# Designing a nanobody against an arginine-centred helical site

At the middle of this site, an arginine on a target helix offers two things at once: a positive charge and a long, flat side chain. A binder can answer with an acid, with an aromatic ring, or with both. The target is the Restriction system protein Mrr-like N-terminal domain-containing protein from Lentisphaeria, and the binder is a nanobody. All structures here are computed, and so is every verdict on binding; nothing was measured at the bench.

Target sequence: MREMILKPEIPEMCRNEIKDFLIELVQRELRNIPDGTQSRRKELCEAILALNPESGERAKLREETGTLVKSWKAQAEQIAGLERLGFTITKGKKHYKMRWQESGYFKTLSASPSDFRTGANGLAEMLAKFF

Starting nanobody: QVQLQESGGGLVQAGGSLRLSCAASGNISGVYTMGWYRQAPGKEREFVAGIFSTGAPDYADSVKGRFTISRDNAKNTVYLQMNSLKPEDTAVYYCAVMLVTPGRGIKRYDYWGQGTQVTVSS

Here is the predicted structure of the unmutated complex.
């Protein structure tokens, strides 16, 4: 049986990132299809999900990243933890820039422990830049 | 089989807040999404918010910025924080789990809670 999906040339942030990302996209599509629907689109989504379980490695990286930035106070262990995960942290005048390696996309974080932001929406929106 | 227990509904003034909870129990291994739907009288059930296995949230346009979904994996519980409530948010809110079983016998299972009433007075 021929391979269904060619690997893109971009390097993965973690093992199985691309697989887990595609599975999430199919999960979103299937959720928008009512259960009683009889369609090719539904059949394909169900088949893909049934035969391609998530590795969970993308979810783990997202969770670890979220834990480090959830109560961001620019602590040394937070910065070191993000760098260990593969992020580049640079300090600016009022904000840190959190970037995946040398990519063109980044998120700003407070440069001061007293400038603190929390909230599930803010965390989710920040993580969406990378996940 | 999965059982869903909802809580947190009630009556609130417009502009107010409520927090819904949904605890899942039973065999929830391989749960792919959990979320909330709502149904107002005389209307079809509509998607409100969902959370993927990754923890990534997804929202209907009508609630973006006002509602926040979150998940406590240790408790198998999903929460819906509803802020800036409007009378048009009045509905029965249902917790839902969509599970697809792995393997050759492809089966999708949708589990639903019994619903919790949210009433937003003007």
């Amino acid at each position: 049986m021929r391979e269904m999906i060619l690997k893109p040339e971009i390097p993965e942030m973690c093992r199985n990132e691309i697989k887990d990302f595609l599975i999430e996209l199919v999960q979103r599509e299937l959720r928008n299809i009512p259960d009683g629907t009889q369609s090719r689109r539904k059949e394909l989504c169900e088949a893909i999900l049934a035969l391609n379980p998530e590795s969970g490695e993308r979810a783990k990286l997202r969770e670890e990243t979220g834990t480090l930035v959830k109560s961001w106070k620019a602590q040394a262990e937070q910065i070191a933890g993000l760098e260990r995960l593969g992020f580049t942290i640079t300090k600016g005048k009022k904000h840190y820039k959190m970037r995946w390696q040398e990519s063109g996309y980044f998120k700003t974080l407070s440069a001061s422990p007293s400038d603190f932001r929390t909230g599930a929406n803010g965390l989710a929106e920040m993580l969406a830049k990378f996940f | 089989q999965v059982q869903l227990q909802e809580s947190g509904g009630g009556l609130v003034q417009a502009g107010g807040s409520l927090r819904l909870s949904c605890a899942a129990s039973g065999n929830i291994s391989g749960v792919y999404t959990m979320g909330w739907y709502r149904q107002a009288p005389g209307k079809e059930r509509e998607f409100v918010a969902g959370i993927f296995s990754t923890g990534a949230p997804d929202y209907a346009d009508s609630v973006k910025g006002r509602f926040t979904i979150s998940r406590d994996n240790a408790k198998n519980t999903v929460y819906l924080q509803m802020n800036s409530l409007k009378p048009e948010d009045t509905a029965v809110y249902y917790c839902a789990v969509m599970l697809v079983t792995p393997g050759r016998g492809i089966k999708r299972y949708d589990y639903w809670g019994q619903g919790t009433q949210v009433t937003v007075s003007s």

Residues are numbered sequentially along each chain. The arginine is R31 of the target. Around it lie the target's E24, Q27 and R28, the greasy L30 and L49, and the acidic E46 and D35. Further along are E54, A59 and R62. In the starting design, D58 in CDR2 forms salt bridges with R28 and R31, while F52 packs on E24, Q27 and R28. CDR3 covers L30, L49 and A50. Each trial below changes the parent, meaning the best design so far.

## Trial 1: S53->Y/G55->Y/A56->W

Three neighbouring CDR2 residues become large aromatics. The predicted effect is negative, and the starting design remains the parent.

In the parent, S53 hydrogen-bonds to the target's E54, the backbone of G55 hydrogen-bonds to R62, and A56 only grazes E24 and R62. The model finds no reliable placement for the variant. Three bulky rings may need more room than this surface offers, though the trial cannot say which one matters most.

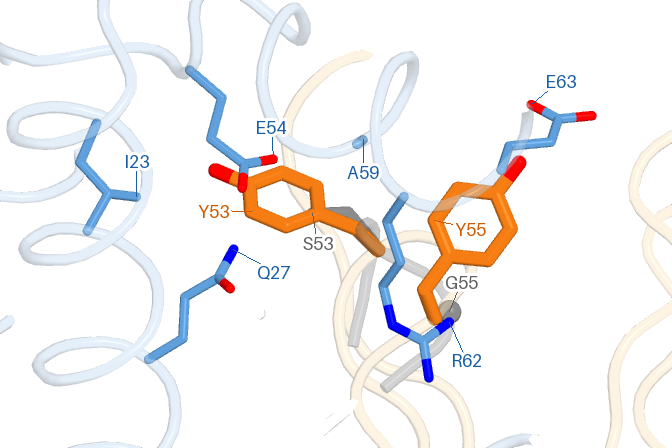
S53->Y and G55->Y, laid onto the earlier design's pose, with the old side chains gray, the new ones orange and target residues including E54, A59 and R62 blue. Throughout, dashed lines are the polar contacts of just the one model drawn; only those that persist from model to model count as bonds in the text.

## Trial 2: Y32->Q

This change replaces a CDR1 aromatic with a smaller, polar amide. The predicted effect is positive, and Q32 enters the parent.

Y32 packs on the target's Q27. Q32 hydrogen-bonds to Q27 instead and also touches L49. Nearby, T33 and F52 both gain contact with R31. The polar match with Q27 probably helps, alongside those added contacts.

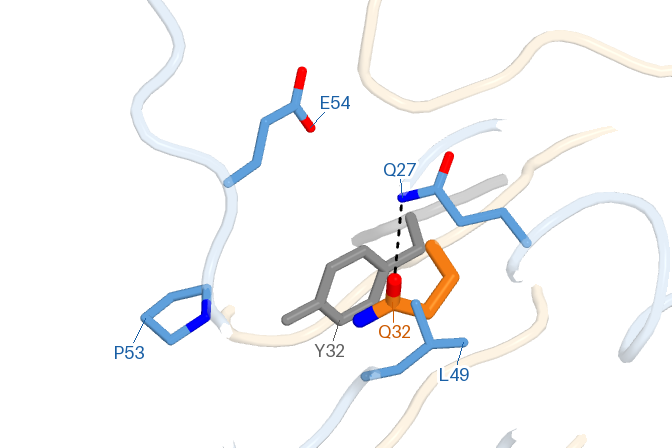
Y32->Q in CDR1, with the target's Q27, L49, P53 and E54.

## Trial 3: Q32->F/T54->K

Here CDR1 receives a phenylalanine and CDR2 a lysine. The predicted effect is strongly negative, so the parent is unchanged.

Before the change, Q32 hydrogen-bonds to Q27 and touches L49, while T54 hydrogen-bonds to E24 and packs on A59. The model cannot settle the variant on the target. Lysine's charge should suit E24, so simple electrostatics does not explain the loss, and the two changes cannot be separated here.

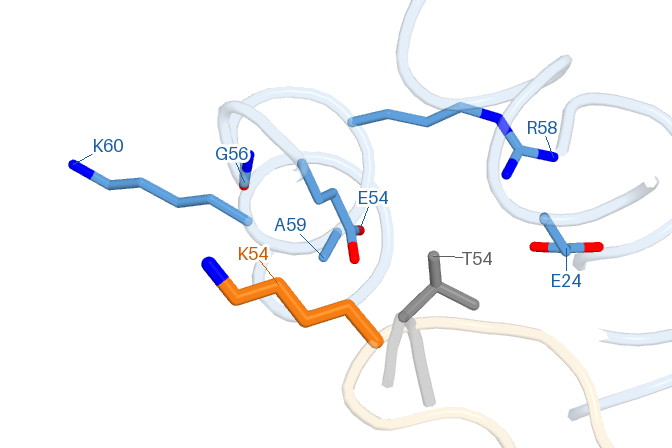
T54->K, laid onto the earlier design's pose, near the target's E24, E54, G56, R58, A59 and K60.

## Trial 4: D58->F/D110->E

An acid in CDR2 becomes an aromatic, and an acid in CDR3 grows longer. The predicted effect is strongly negative; the parent stands.

D58 holds salt bridges with R28 and R31, whereas D110 packs on D35, a residue of its own charge. No dependable arrangement emerges for the variant. Phenylalanine cannot replace the negative charge facing two arginines, which is a likely part of the loss, while D110->E keeps its charge beside D35.

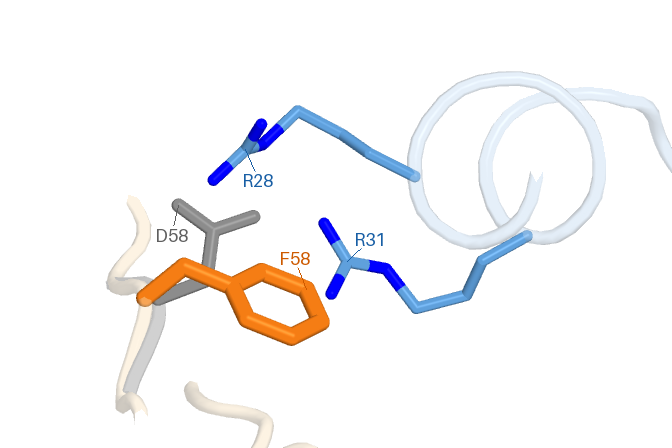
D58->F, laid onto the earlier design's pose, facing the target's R28 and R31.

## Trial 5: Q32->F/T33->F

Two adjacent CDR1 residues become phenylalanines. The predicted effect is positive, and both changes are carried forward.

Q32's hydrogen bond to Q27 disappears, but F32 packs on Q27, L30, R31 and L49. F33 keeps the contact with R31 that T33 had. Elsewhere, T54 now packs on E24, Y59 on N121 and V100 on E46. In exchange, F52 leaves E24, and D58 loses its salt bridge with R28 while keeping the one with R31. The nonpolar ring of F32 plausibly suits L30 and L49, though the pair was tested together.

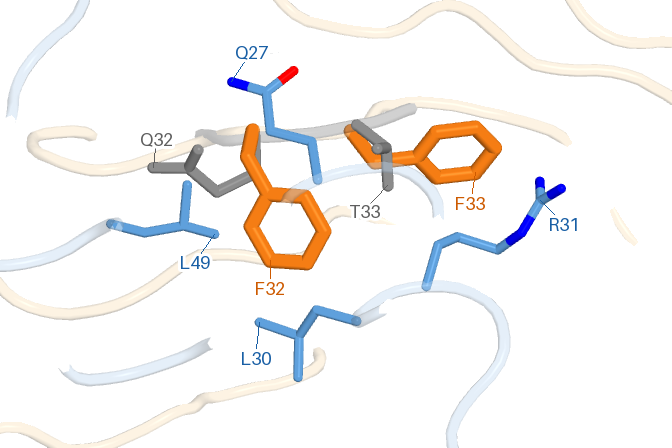
Q32->F and T33->F in CDR1, with the target's Q27, L30, R31 and L49.

## Trial 6: D58->E/I106->R

The CDR2 acid gains length, and a greasy CDR3 residue becomes a charged one. The predicted effect is positive, and the parent takes up both changes.

E58 preserves the salt bridge with R31. R106 packs on the same target residues as I106 did: E46, A47 and A50. The framework residue Y37 gains a hydrogen bond to R31. Arginine's positive charge is probably welcome beside the acidic E46, but the benefit cannot be assigned to one change.

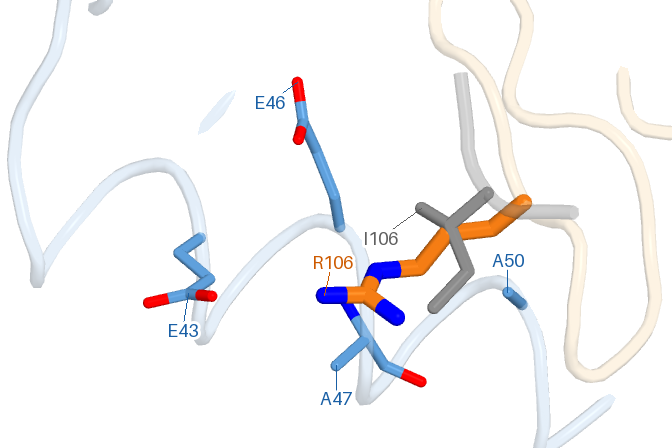
I106->R in CDR3, with the target's E43, E46, A47 and A50.

## Trial 7: T54->K/A56->F

Two CDR2 residues grow, one into a lysine and the other into a phenylalanine. The predicted effect is strongly negative, leaving the parent as it was.

T54 hydrogen-bonds to and packs on E24; A56 makes only slight contact with E24, R28 and R62. The modelled complex loses its definition once both are replaced. The parent's contacts do not show why the loss is so large.

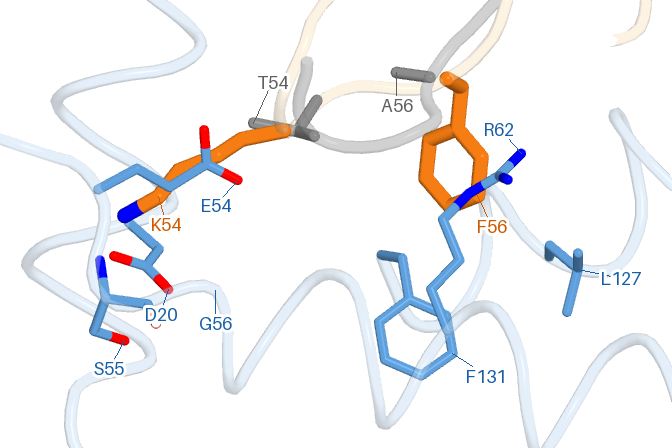
T54->K and A56->F, laid onto the earlier design's pose, with target residues including D20, E54, R62 and F131.

## Trial 8: T54->K/E58->D

The lysine at 54 is now paired with a shorter acid at 58. The predicted effect is neutral, so neither change is adopted.

K54 gives up E24 and packs instead on the target's E54 and G56. D58 keeps the salt bridge with R31 and adds one with R28, while Y37 loses its hydrogen bond to R31. The extra charge pairing at 58 may offset what is lost at 54.

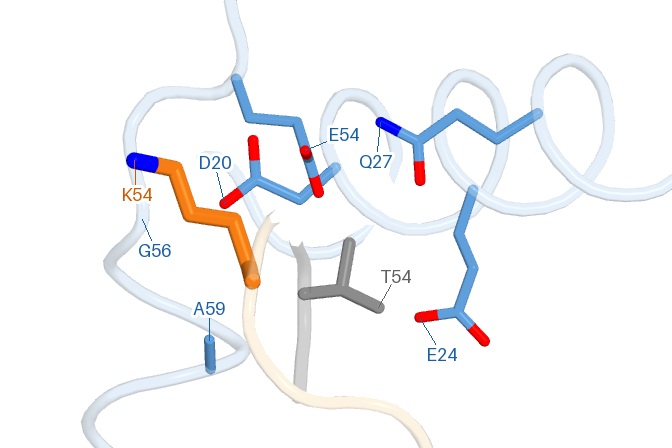
T54->K in CDR2, with the target's D20, E24, Q27, E54, G56 and A59.

## Trial 9: F52->A/R106->N

A CDR2 aromatic shrinks to alanine, and a CDR3 arginine to asparagine. The predicted effect is strongly negative, and the parent does not move.

F52 packs on Q27, R28 and R31; R106 packs on E46, A47 and A50. With both cut back, the model no longer commits to a binding arrangement. Alanine is probably too small to replace the ring's contacts, but the loss of arginine's size and charge could contribute too.

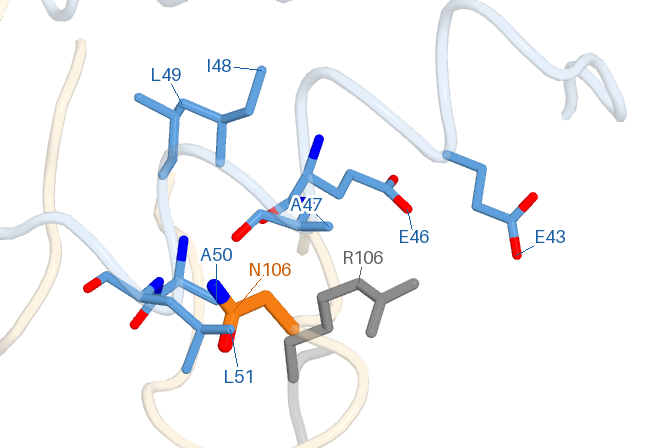
R106->N, laid onto the earlier design's pose, near target residues including E46, A47 and A50.

## Trial 10: A56->F/M98->K/Y109->K

One CDR2 residue becomes aromatic, and two CDR3 residues become lysines. The predicted effect is negative; the parent is retained.

F56 gains real contact, packing on E24, R58, R62 and F131 of the target. K98 still packs on R31, as M98 did, and residue 109 has no steady target contact in either form. T54 loses its hydrogen bond to E24. Placing lysine against R31 sets like charges together, a possible cost, though three changes are mixed here.

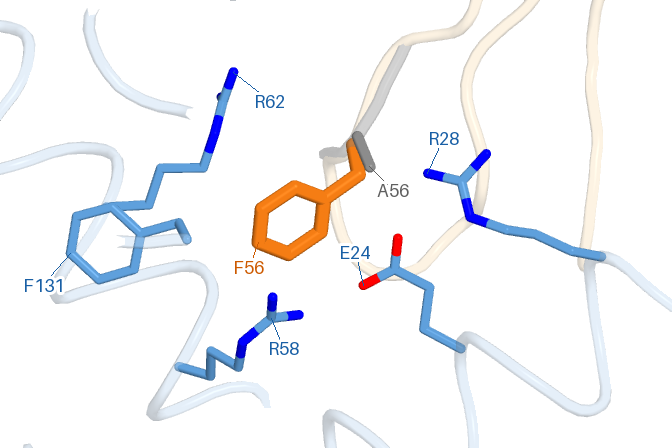
A56->F in CDR2, with the target's E24, R28, R58, R62 and F131.

## Trial 11: A56->F

The same phenylalanine is now tested alone. The predicted effect is negative, and A56 stays in the parent.

F56 packs on E24 and R28. E58 adds a salt bridge with R28, and the backbone of R108 gains a hydrogen bond to E46. Against this, R106 loses E46 and A47, and D110 loses its packing on D35. The larger side chain may win local contact at the expense of CDR3. Because nothing else changes, this loss belongs to A56->F itself.

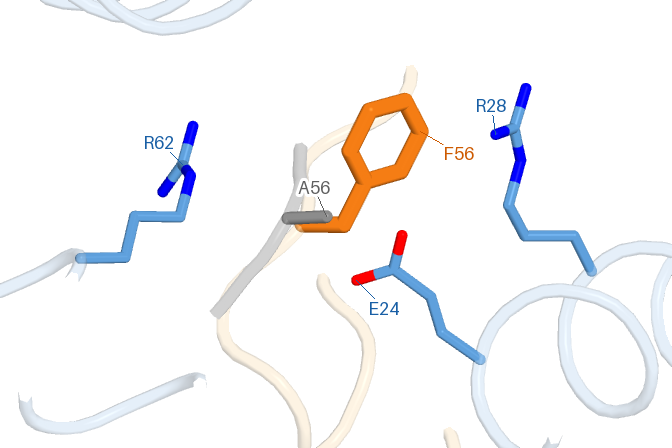
A56->F alone, with the target's E24, R28 and R62.

## Trial 12: E58->R/P102->L

The CDR2 acid becomes a base, and a CDR3 proline becomes leucine. The predicted effect is strongly negative, with no change of parent.

E58 forms the salt bridge with R31, whereas P102 merely brushes A50. The variant has no trustworthy modelled position. R58 would replace an attraction to R31 with a repulsion between like charges, a likely contributor even though P102->L came with it.

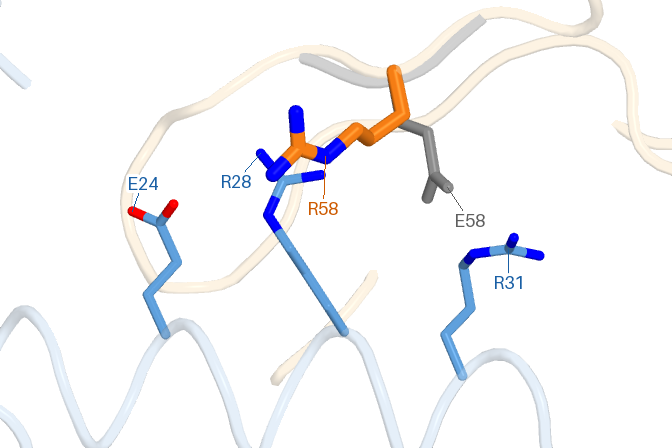
E58->R, laid onto the earlier design's pose, with the target's E24, R28 and R31.

## Trial 13: T54->N/V100->L

Both changes are modest: one polar residue for another in CDR2, and one greasy residue for another in CDR3. The predicted effect is strongly negative, and the parent persists.

T54 hydrogen-bonds to and packs on E24; V100 packs on E46, L49 and A50. The model offers no clear placement after the changes. Since both preserve the general chemistry, the contacts do not explain the size of the loss, nor which change causes it.

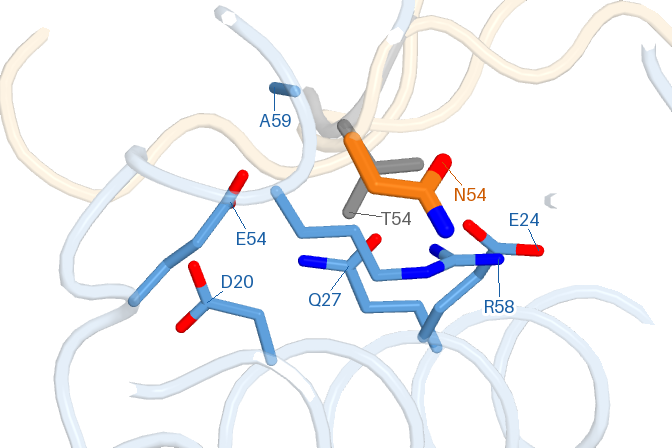
T54->N, laid onto the earlier design's pose, with target residues including E24, Q27, E54 and A59.

## Trial 14: T54->K

Lysine at 54 is tested by itself. The predicted effect is strongly negative, and T54 is kept.

T54's hydrogen bond and packing on E24 give way to an interface the model cannot define. Trial 8 had the same lysine with D58 in place of E58, and its effect was neutral. The cost of K54 therefore depends on its neighbour at 58, though the contacts do not reveal how.

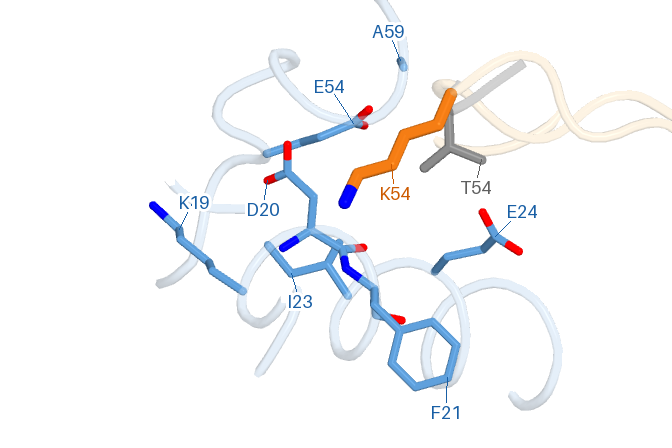
T54->K alone, laid onto the earlier design's pose, with target residues including D20, E24, E54 and A59.

## Trial 15: E58->D/R104->I/Y109->K

The CDR2 acid shortens, a CDR3 arginine becomes isoleucine, and a CDR3 tyrosine becomes lysine. The predicted effect is positive, and all three changes join the parent.

D58 retains the salt bridge with R31. I104 brushes L51 just as R104 did, and K109 has no steady target contact. K107 now packs on E46, and the backbone of R108 hydrogen-bonds to it. Meanwhile Y37 loses its hydrogen bond to R31, and V100 and R106 leave E46. A nonpolar isoleucine may suit L51 better than arginine, but these mixed contacts do not settle the source of the gain.

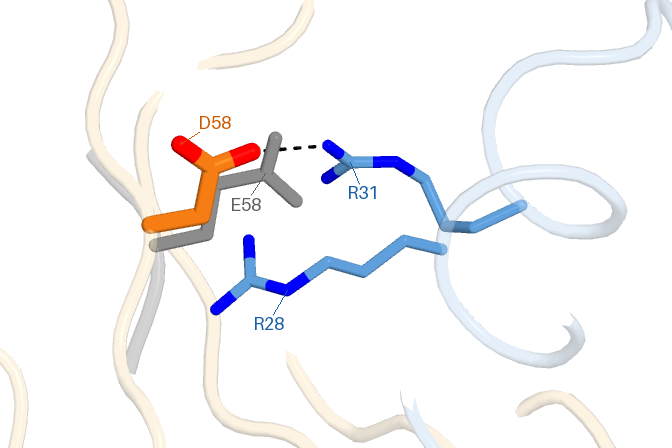
E58->D in CDR2, with the target's R28 and R31.

## Trial 16: G55->T/I104->E

A CDR2 glycine gains a side chain, and the new CDR3 isoleucine becomes an acid. The predicted effect is negative, so the parent holds.

G55's backbone hydrogen bond to R62 is lost, and T55 packs on A59 instead. E104 no longer touches L51. T54 loses both its hydrogen bond to E24 and its packing there. S53 swaps a side-chain hydrogen bond to Q27 for a backbone one, and D58 gains a salt bridge with R28. The lost contacts with R62 and E24 probably outweigh that gain.

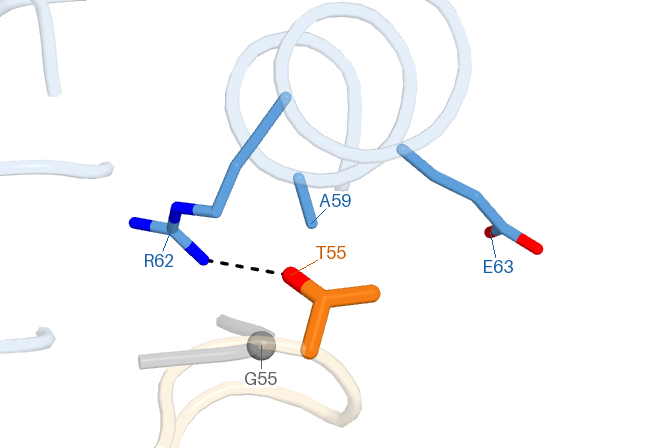
G55->T in CDR2, with the target's A59, R62 and E63.

## Trial 17: F52->G/T54->V

CDR2 loses its aromatic ring at 52 and a hydroxyl at 54. The predicted effect is strongly negative, and the parent survives intact.

F52 packs on Q27, R28 and R31; G52 has no steady contact with the target. V54 packs on E24 and A59 but no longer hydrogen-bonds to E24. D58 gains a salt bridge with R28, evidently without compensating. Glycine has no side chain to replace the ring, which probably accounts for part of the loss.

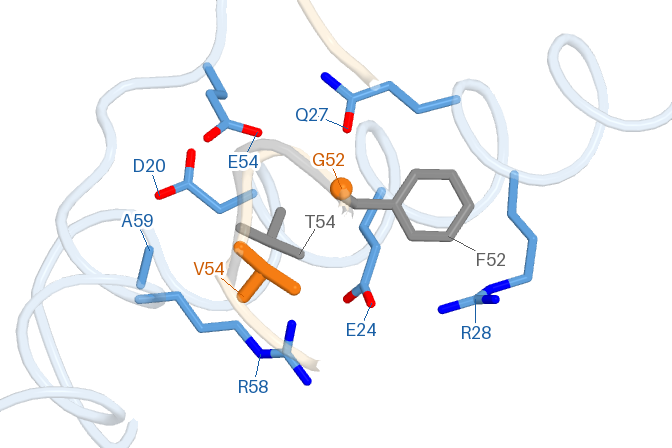
F52->G and T54->V in CDR2, with target residues including E24, Q27, R28, R31's neighbour E54 and A59.

## The best design

The best design is the parent established in trial 15. Compared with the starting nanobody, it carries Y32->F, T33->F, R104->I, I106->R and Y109->K, with D58 restored. Its predicted effect relative to the start is strongly positive, and the model places it with confidence.

Final nanobody: QVQLQESGGGLVQAGGSLRLSCAASGNISGVFFMGWYRQAPGKEREFVAGIFSTGAPDYADSVKGRFTISRDNAKNTVYLQMNSLKPEDTAVYYCAVMLVTPGIGRKRKDYWGQGTQVTVSS

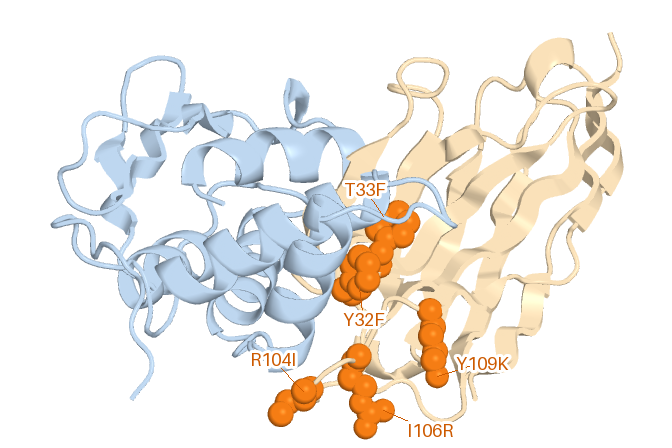
The whole final complex, with the target pale blue, the binder pale orange and the side chains that differ from the start shown as orange spheres.

## What this target wants from a binder

The predictions favor an acid at position 58, facing R31. Aspartate and glutamate both appear in improved designs, while phenylalanine and arginine each accompany a large loss. Aspartate has an edge beside K54: trials 8 and 14 differ only at 58, and the aspartate version fares far better.

Around that charge, the site favors aromatic surface. F52 packs on Q27, R28 and R31, and both trials that remove its ring fare much worse, though each has a second change. In CDR1, glutamine at 32 improves on tyrosine, and the F32/F33 pair improves on that. F32 reaches L30 and L49 as well as R31.

The rest of CDR2 is best kept small. A56->F is unfavorable on its own, and larger residues at 55 appear only in losing combinations. T54 is worth keeping for its contact with E24: lysine alone is strongly unfavorable beside E58, and asparagine and valine fail in combinations.

In CDR3, the predictions favor a positive residue at 106, near E46 and A50, and a nonpolar one at 104, near L51. Both remain tentative because their gains came with other changes. V100 and M98 are sensible to retain, as their replacements were tested only in losing combinations. Above all, avoid placing positive charge against R31, and do not assume that more contact at one residue means better predicted binding: F56 gains contact and still loses.